# Reading a nanobody interface with prophage PssSM-02

The starting design was a 125-residue nanobody modelled against the prophage protein PssSM-02 from Gammaproteobacteria. All structures and binding outcomes here were computed, and none was measured in an experiment.

Target sequence: MKATNTAEFISELNAGVFANQIGHALSEVAAGVVDNKKVGTVTLTFTLKQIADSHQVTVNHKLAYKVPTKRGSRSEDTTLDTPMHVGSGGRLTLFPETPHADQMFSRDEGPIHAKS

Starting nanobody: QVQLVESGGGLVQAGGSLRLSCAASGSTSGIQAMGWYRQAPGKQRELVAAITSKGYATYADSVKGRFTISRGNAKNTVYLQMNSLSVEDTAVYYCAAAKLKRVSGSSGSYYDDYWGQGTQVTVSS

Predicted starting complex, target first:
């Protein structure tokens, strides 16, 4: 049973946009730290909530960062939701690791609720 | 409704290569990722490779270094280049797509998953 692959998970959030935003934030903060000889921060917050009775969760992902400036600091944050499948052992993936048997042949009936 | 059509399967000798293609049509707006599953006789369908709309690819451990998933110039087409094939790669290969759909009455979203009919890949020794 494997834990969530962190690199893949980060890269899959908002189709890769979140990973790009983290990179930008890190660079902005690092530049501010060096330029102003002050501490900066980058904070990632993930909040998970089950989607109805499904095997998916909403991953709310917040990026907050504080860039030191000459006078003080500048703070930025963004928050977005990305759904993810929850697999064996709680592993989060973009596609289910193995499809549920009850979902393999149901595409022409529209969305299928989790098994009741 | 999204329709997925696979092509490129067939018979190949061990050590050989094949390239699978998948084209999505219909209501393709909101597809966030496409990928490939396979199902060998008597086994469950397993994920082989997936790629996001921004080009981030993931692979099963069993195919890393041998298979490459890529997006075509048409944004709803993906390819699976399969090199160094062995008998263990014999399976029906299914294209999959994850389409982002909104939860009714909210700003939340979930994935609705779509599947193709599959294409047979047979690797002879």
């Amino acid at each position: 049973m494997k834990a969530t692959n962190t690199a893949e998970f980060i890269s899959e959030l908002n189709a890769g946009v979140f990973a790009n935003q983290i990179g930008h934030a890190l660079s902005e903060v690092a530049a501010g730290v060096v330029d102003n000889k002050k501490v900066g921060t980058v904070t990632l917050t993930f909040t998970l909530k089950q989607i109805a009775d499904s095997h998916q969760v909403t991953v709310n992902h917040k990026l907050a960062y504080k860039v030191p400036t000459k006078r003080g600091s500048r703070s930025e944050d963004t928050t977005l939701d990305t759904p993810m499948h929850v697999g064996s052992g709680g592993r989060l993936t973009l596609f289910p690791e193995t499809p549920h048997a009850d979902q393999m042949f149901s595409r022409d009936e529209g969305p299928i609720h989790a098994k009741s | 409704q999204v329709q997925l059509v696979e092509s490129g399967g067939g018979l190949v000798q061990a050590g050989g290569s094949l390239r699978l293609s998948c084209a999505a049509s219909g209501s393709t707006s909101g597809i966030q990722a496409m990928g490939w599953y396979r199902q060998a006789p008597g086994k469950q369908r397993e994920l082989v490779a997936a790629i996001t709309s921004k080009g981030y690819a993931t692979y099963a451990d069993s195919v890393k270094g041998r298979f490459t998933i890529s997006r075509g110039n048409a944004k709803n087409t993906v390819y699976l280049q399969m090199n160094s094939l062995s008998v263990e790669d014999t399976a029906v290969y299914y294209c999959a797509a994850a389409k982002l759909k909104r939860v009714s009455g909210s700003s939340g979203s979930y994935y609705d998953d779509y599947w193709g009919q599959g294409t047979q890949v047979t690797v002879s020794s």

Residues are numbered sequentially along each chain, without an antibody numbering scheme. The binder cradled target Phe95 with Ala33 of CDR1, framework Tyr37 and Leu47, Ala50 of CDR2, and Ala96 and Ala98 of CDR3. CDR2 also lay along the target from Glu8 to Val17, while CDR3 reached target Ile51, Gln56, Pro83 and His85. Binder Asp61 formed a salt bridge with target Lys2.

Each variant changed the binder and was compared with the baseline, the best design up to that point.

## 1. Tyr110Leu

For predicted binding, Tyr110Leu left the nanobody about level with the baseline and was not kept. Both side chains at this CDR3 position packed against target Ile51, suggesting that the aromatic ring was dispensable. Binder Val103 also reached Ile51, and binder Tyr111 gained a hydrogen bond to the backbone of target Pro83, but binder Arg45 left target Pro99.

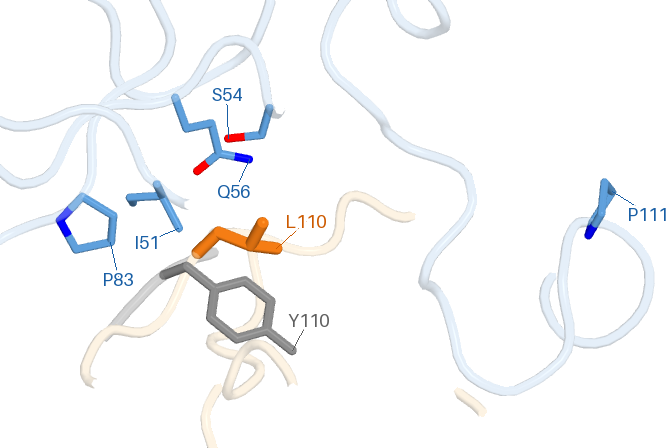
Tyr110Leu, with the old side chain gray, the new one orange, and target residues including Ile51, Gln56 and Pro83 blue. Throughout, dashed lines are the polar contacts of just the one model drawn; the text follows the consensus of the predictions, so the two can differ.

## 2. Lys54Leu

Modelled with the target, the Lys54Leu variant appeared to bind more strongly and became the baseline. The CDR2 lysine had rested on target Ala15 and Val17. Leucine kept those contacts, added Gly16 and formed a backbone hydrogen bond with Ala15. Binder Tyr56 reached target Ala19, although binder Arg45 again left target Pro99. This nonpolar loop probably suited a hydrocarbon side chain better than a charged one.

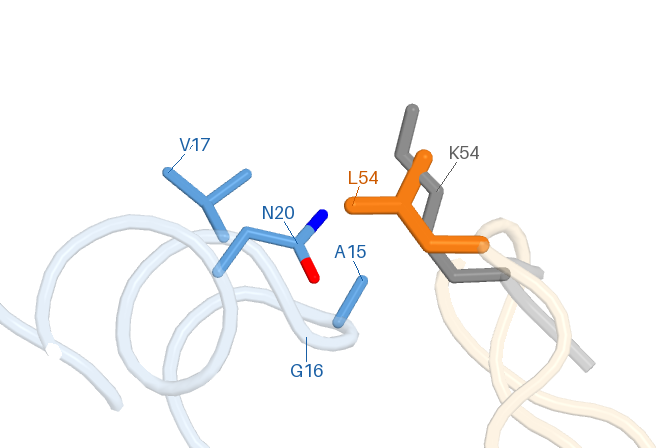
Lys54Leu beside target Ala15, Gly16, Val17 and Asn20.

## 3. Ala33Ser

Incorporating Ala33Ser reduced predicted affinity, so alanine stayed. Serine still touched target Leu94 and Phe95, but the backbone hydrogen bond between binder Leu54 and target Ala15 disappeared. A hydroxyl is costly to bury without a partner, which may have counted against it beside these hydrophobic residues.

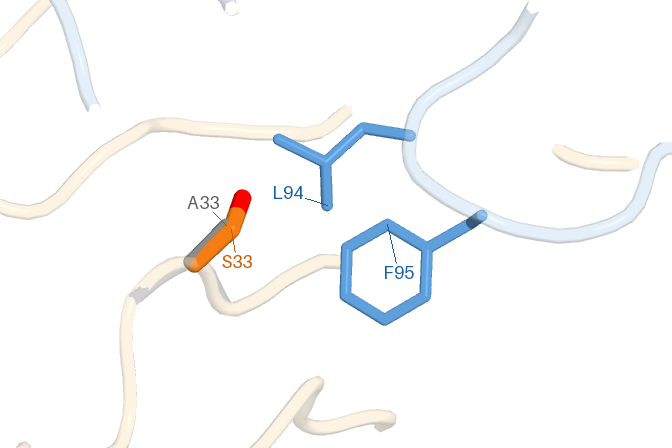
Ala33Ser beside target Leu94 and Phe95.

## 4. Tyr110Leu

With Tyr110Leu now made on the Leu54 baseline, the computed interface became stronger, and the change was kept. Leucine again replaced tyrosine against target Ile51, joined by binder Val103. This time binder Arg45 regained target Pro99. The local packing resembled that in variant 1, so it does not explain the different outcome, which may have depended on the rest of the design.

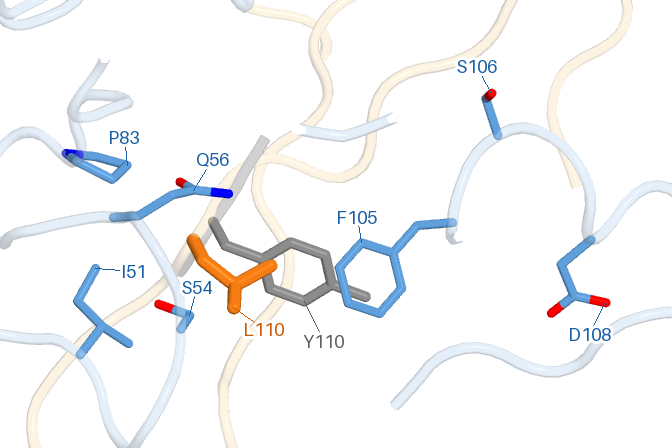
Tyr110Leu with target residues including Ile51, Gln56, Pro83 and Phe105.

## 5. Gln32Lys

Introducing Gln32Lys brought a decline in predicted binding, and it was dropped. The CDR1 glutamine had only grazed target Asn14 and Ala15, whereas lysine packed against Ala15. Elsewhere, binder Tyr111 lost its hydrogen bond to the backbone of target Pro83, perhaps outweighing the new contact.

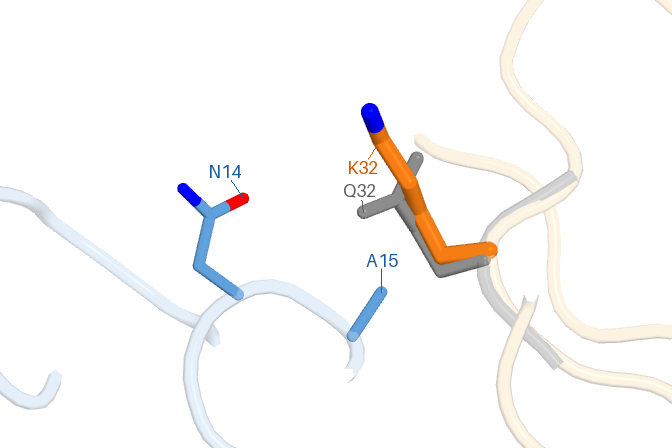
Gln32Lys near target Asn14 and Ala15.

## 6. Leu100Ile

Once Leu100Ile was made, the modelled interaction weakened, so leucine remained. Either residue contacted target Pro83, but with isoleucine the binder shifted. Its Arg45 left target Pro99, and its Tyr111 lost the hydrogen bond to Pro83. Isoleucine branches closer to the backbone, which may have unsettled CDR3.

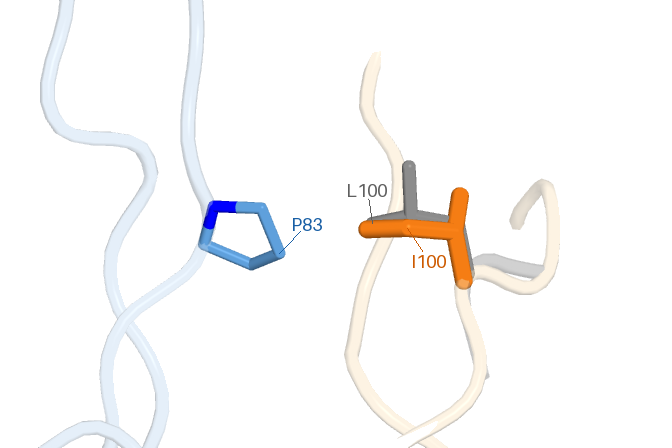
Leu100Ile beside target Pro83.

## 7. Tyr56Trp

In predicted binding, Tyr56Trp made the nanobody inferior to the baseline and was discarded. Both rings lay against target Ser11, Gly16 and Ala19. Tyrosine had hydrogen-bonded to target Asn20, while tryptophan bonded to the Gly16 backbone. The smaller ring and its hydroxyl plausibly matched this site better.

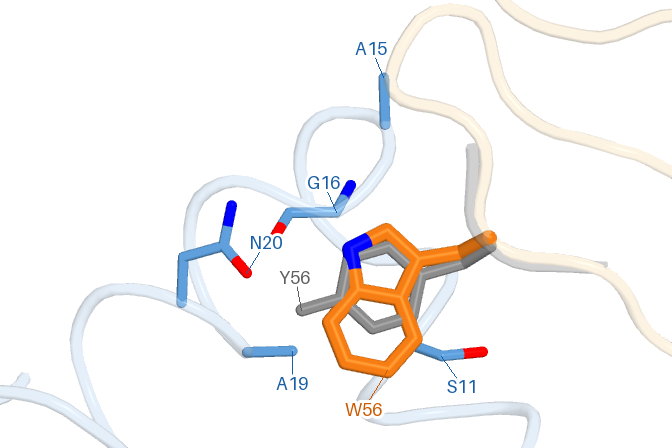
Tyr56Trp with target Ser11, Ala15, Gly16, Ala19 and Asn20.

## 8. Ala98Phe

The Ala98Phe variant was modelled as a far weaker binder and was rejected. Alanine had sat directly against target Phe95. With phenylalanine, the binder could not be placed reliably, so its new contacts are unknown. The added ring probably crowded the space that Phe95 needed.

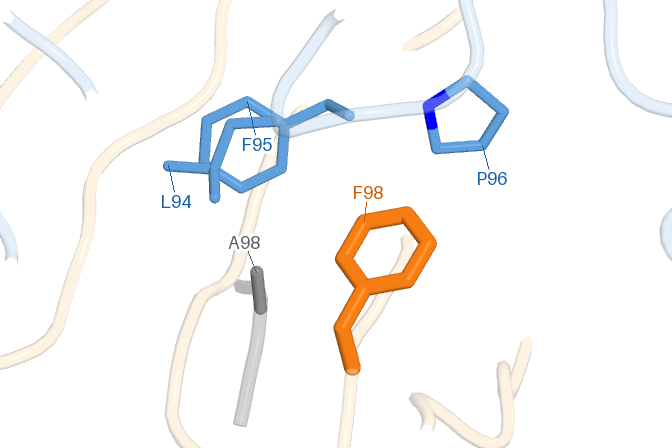
Ala98Phe with target Leu94, Phe95 and Pro96.

## 9. Leu54Asn and Tyr56Ala

Incorporating Leu54Asn and Tyr56Ala sharply reduced predicted affinity, and neither was kept. Asparagine only brushed target Ala15, Gly16 and Val17, where leucine had packed. Alanine retained target Ser11 but lost tyrosine's contacts with Gly16, Ala19 and Asn20. Both changes thinned the CDR2 interface, so the blame cannot be assigned to either alone.

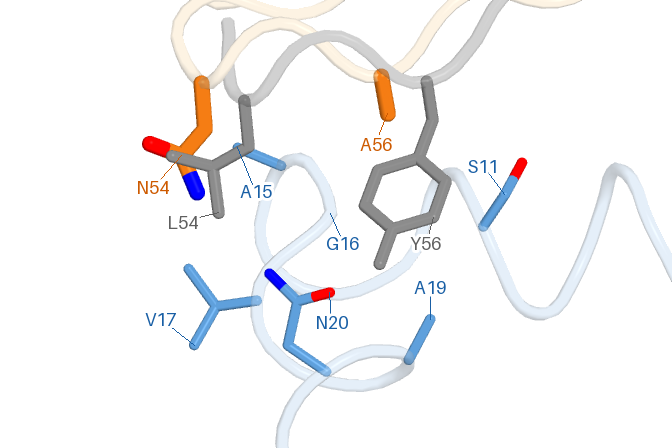
Leu54Asn and Tyr56Ala with target Ser11, Ala15, Gly16, Val17, Ala19 and Asn20.

## 10. Ser109Arg

Under Ser109Arg, the computed interface became weaker, and the baseline stood. This CDR3 serine had skimmed target Ile51, Thr58 and Pro83, and arginine skimmed only Ile51 and Pro83. Such marginal contacts do not explain the decline.

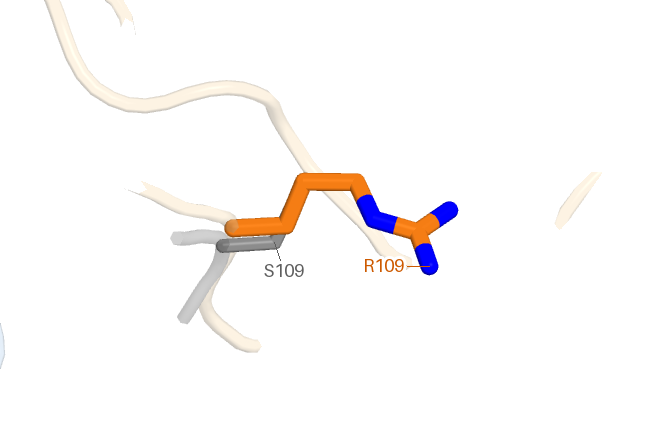
Ser109Arg, with no target residue close enough to be drawn.

## 11. Ser109Met

Introducing Ser109Met gave no clear shift in predicted binding, so serine stayed. Methionine had the same faint contacts as arginine, and binder Val103 lost its packing against target Ile51. Since this long, neutral side chain was tolerated, length alone probably did not account for arginine's result.

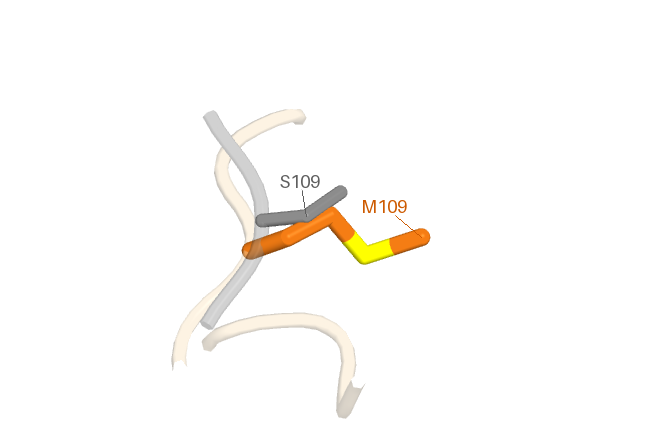
Ser109Met, with no target residue within drawing distance.

## 12. Thr52Ala and Ser109Pro

Once Thr52Ala and Ser109Pro were made, the predicted interaction was severely undermined, and both were dropped. No dependable binding arrangement emerged. Threonine had packed against target Glu12 and Ala15 and hydrogen-bonded to the Ala15 backbone, while serine had been peripheral. Losing that CDR2 support, constraining CDR3 with proline, or both could have been responsible.

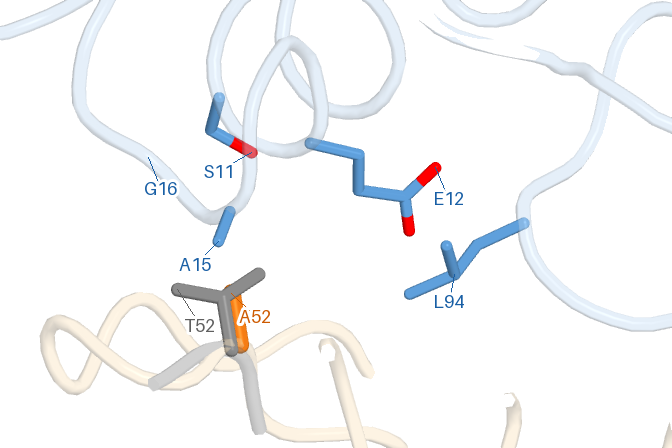
Thr52Ala with target Ser11, Glu12, Ala15, Gly16 and Leu94.

## 13. Gly35Glu and Ser53Lys

Together, Gly35Glu and Ser53Lys left predicted binding far below the baseline, and neither was retained. Glycine had lightly touched target Phe95, as serine had target Ala15, but the variant's position was too uncertain to read contacts from. A charged glutamate crowding Phe95 is a plausible cause, although the lysine may also have contributed.

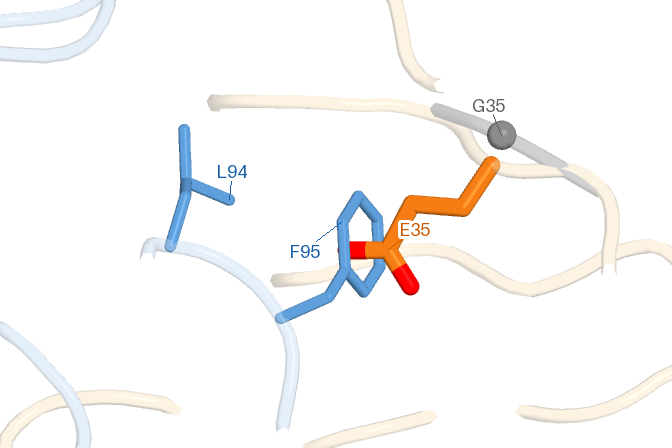
Gly35Glu, with the variant laid onto the earlier design's pose, near target Leu94 and Phe95.

## 14. Ser53Ile and Leu54Gly

The variant carrying Ser53Ile and Leu54Gly was modelled as a far weaker binder and was set aside. Isoleucine packed against target Ala15 more fully than serine had, but glycine kept only a trace of leucine's contact. The binder shifted, and its Tyr56 lost target Gly16, Ala19 and Asn20. As in variant 9, the result was consistent with an important role for binder Leu54, without isolating it.

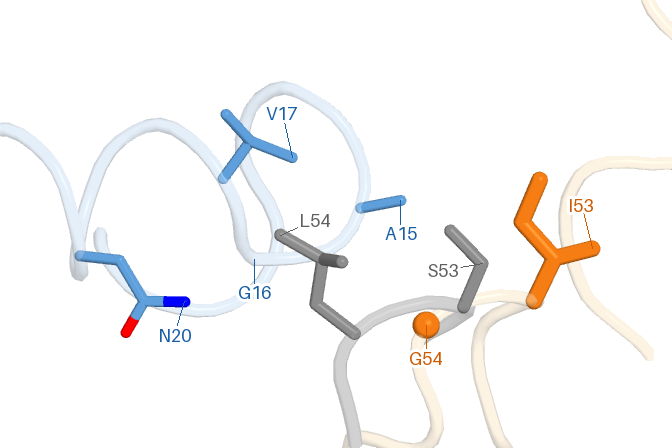
Ser53Ile and Leu54Gly with target Ala15, Gly16, Val17 and Asn20.

## 15. Ser53Leu and Asp113Tyr

Incorporating Ser53Leu and Asp113Tyr raised predicted affinity, and both entered the baseline. Leucine, like serine, hardly reached target Ala15. In CDR3, aspartate had hydrogen-bonded to target His85 and touched Pro96. Tyrosine gave up the His85 bond but packed against target Leu94, Phe95, Pro96 and Met104. It also hydrogen-bonded to the Leu94 backbone and paired its own backbone with that of target Phe105.

Elsewhere, binder Leu47 gained packing and a backbone hydrogen bond with target Glu97, binder Thr58 hydrogen-bonded to target Glu12, and binder Arg45 left target Pro99. The tyrosine's broad hydrophobic contact offers a likely explanation, but neither change was tested alone.

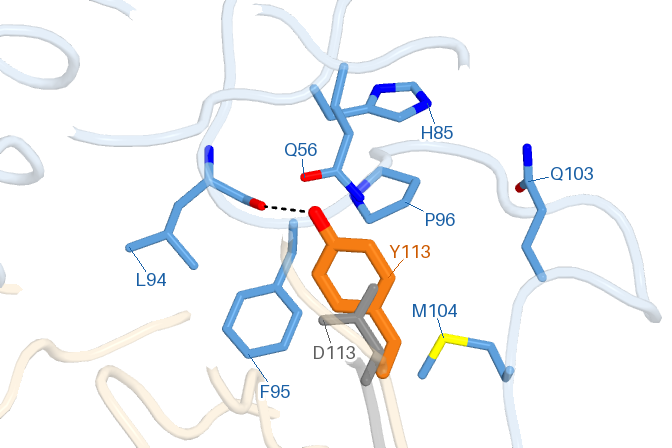
Asp113Tyr with target residues including His85, Leu94, Phe95, Pro96 and Met104.

## The resulting design

The best design carried Ser53Leu, Lys54Leu, Tyr110Leu and Asp113Tyr, and was predicted to bind far better than the start, with a confidently modelled interface.

Final nanobody: QVQLVESGGGLVQAGGSLRLSCAASGSTSGIQAMGWYRQAPGKQRELVAAITLLGYATYADSVKGRFTISRGNAKNTVYLQMNSLSVEDTAVYYCAAAKLKRVSGSSGSLYDYYWGQGTQVTVSS

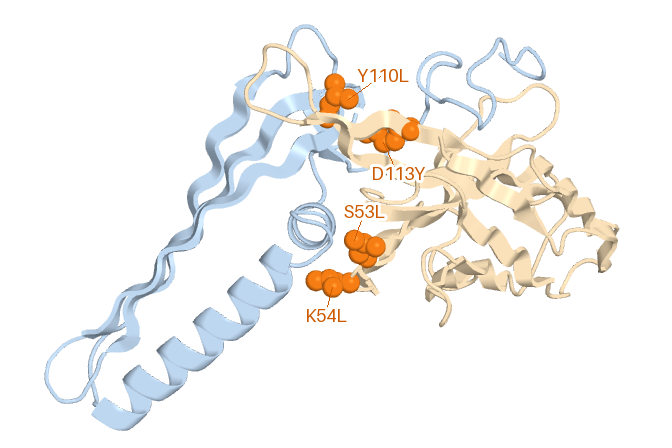
The whole final complex, with the target pale blue, the binder pale orange and side chains that differ from the start as orange spheres.

## What this target wants from a binder

The predictions favored a nonpolar cradle for target Phe95, with small alanines at binder positions 33, 50, 96 and 98 and the larger Tyr37, Leu47 and Tyr113 around them. Along target Ser11 to Asn20, they favored hydrophobic Leu54 and the ring and hydroxyl of Tyr56, with binder Thr52 alongside. In CDR3, Leu100 suited target Pro83, and Leu110 suited target Ile51, though its advantage appeared only with Leu54 present.

The predictions argued against a hydroxyl at binder position 33, a bulky ring at 98, tryptophan at 56, isoleucine at 100, lysine at 32 and arginine at 109. Paired changes that trimmed the CDR2 contact residues or placed a charge beside target Phe95 were predicted to be especially damaging.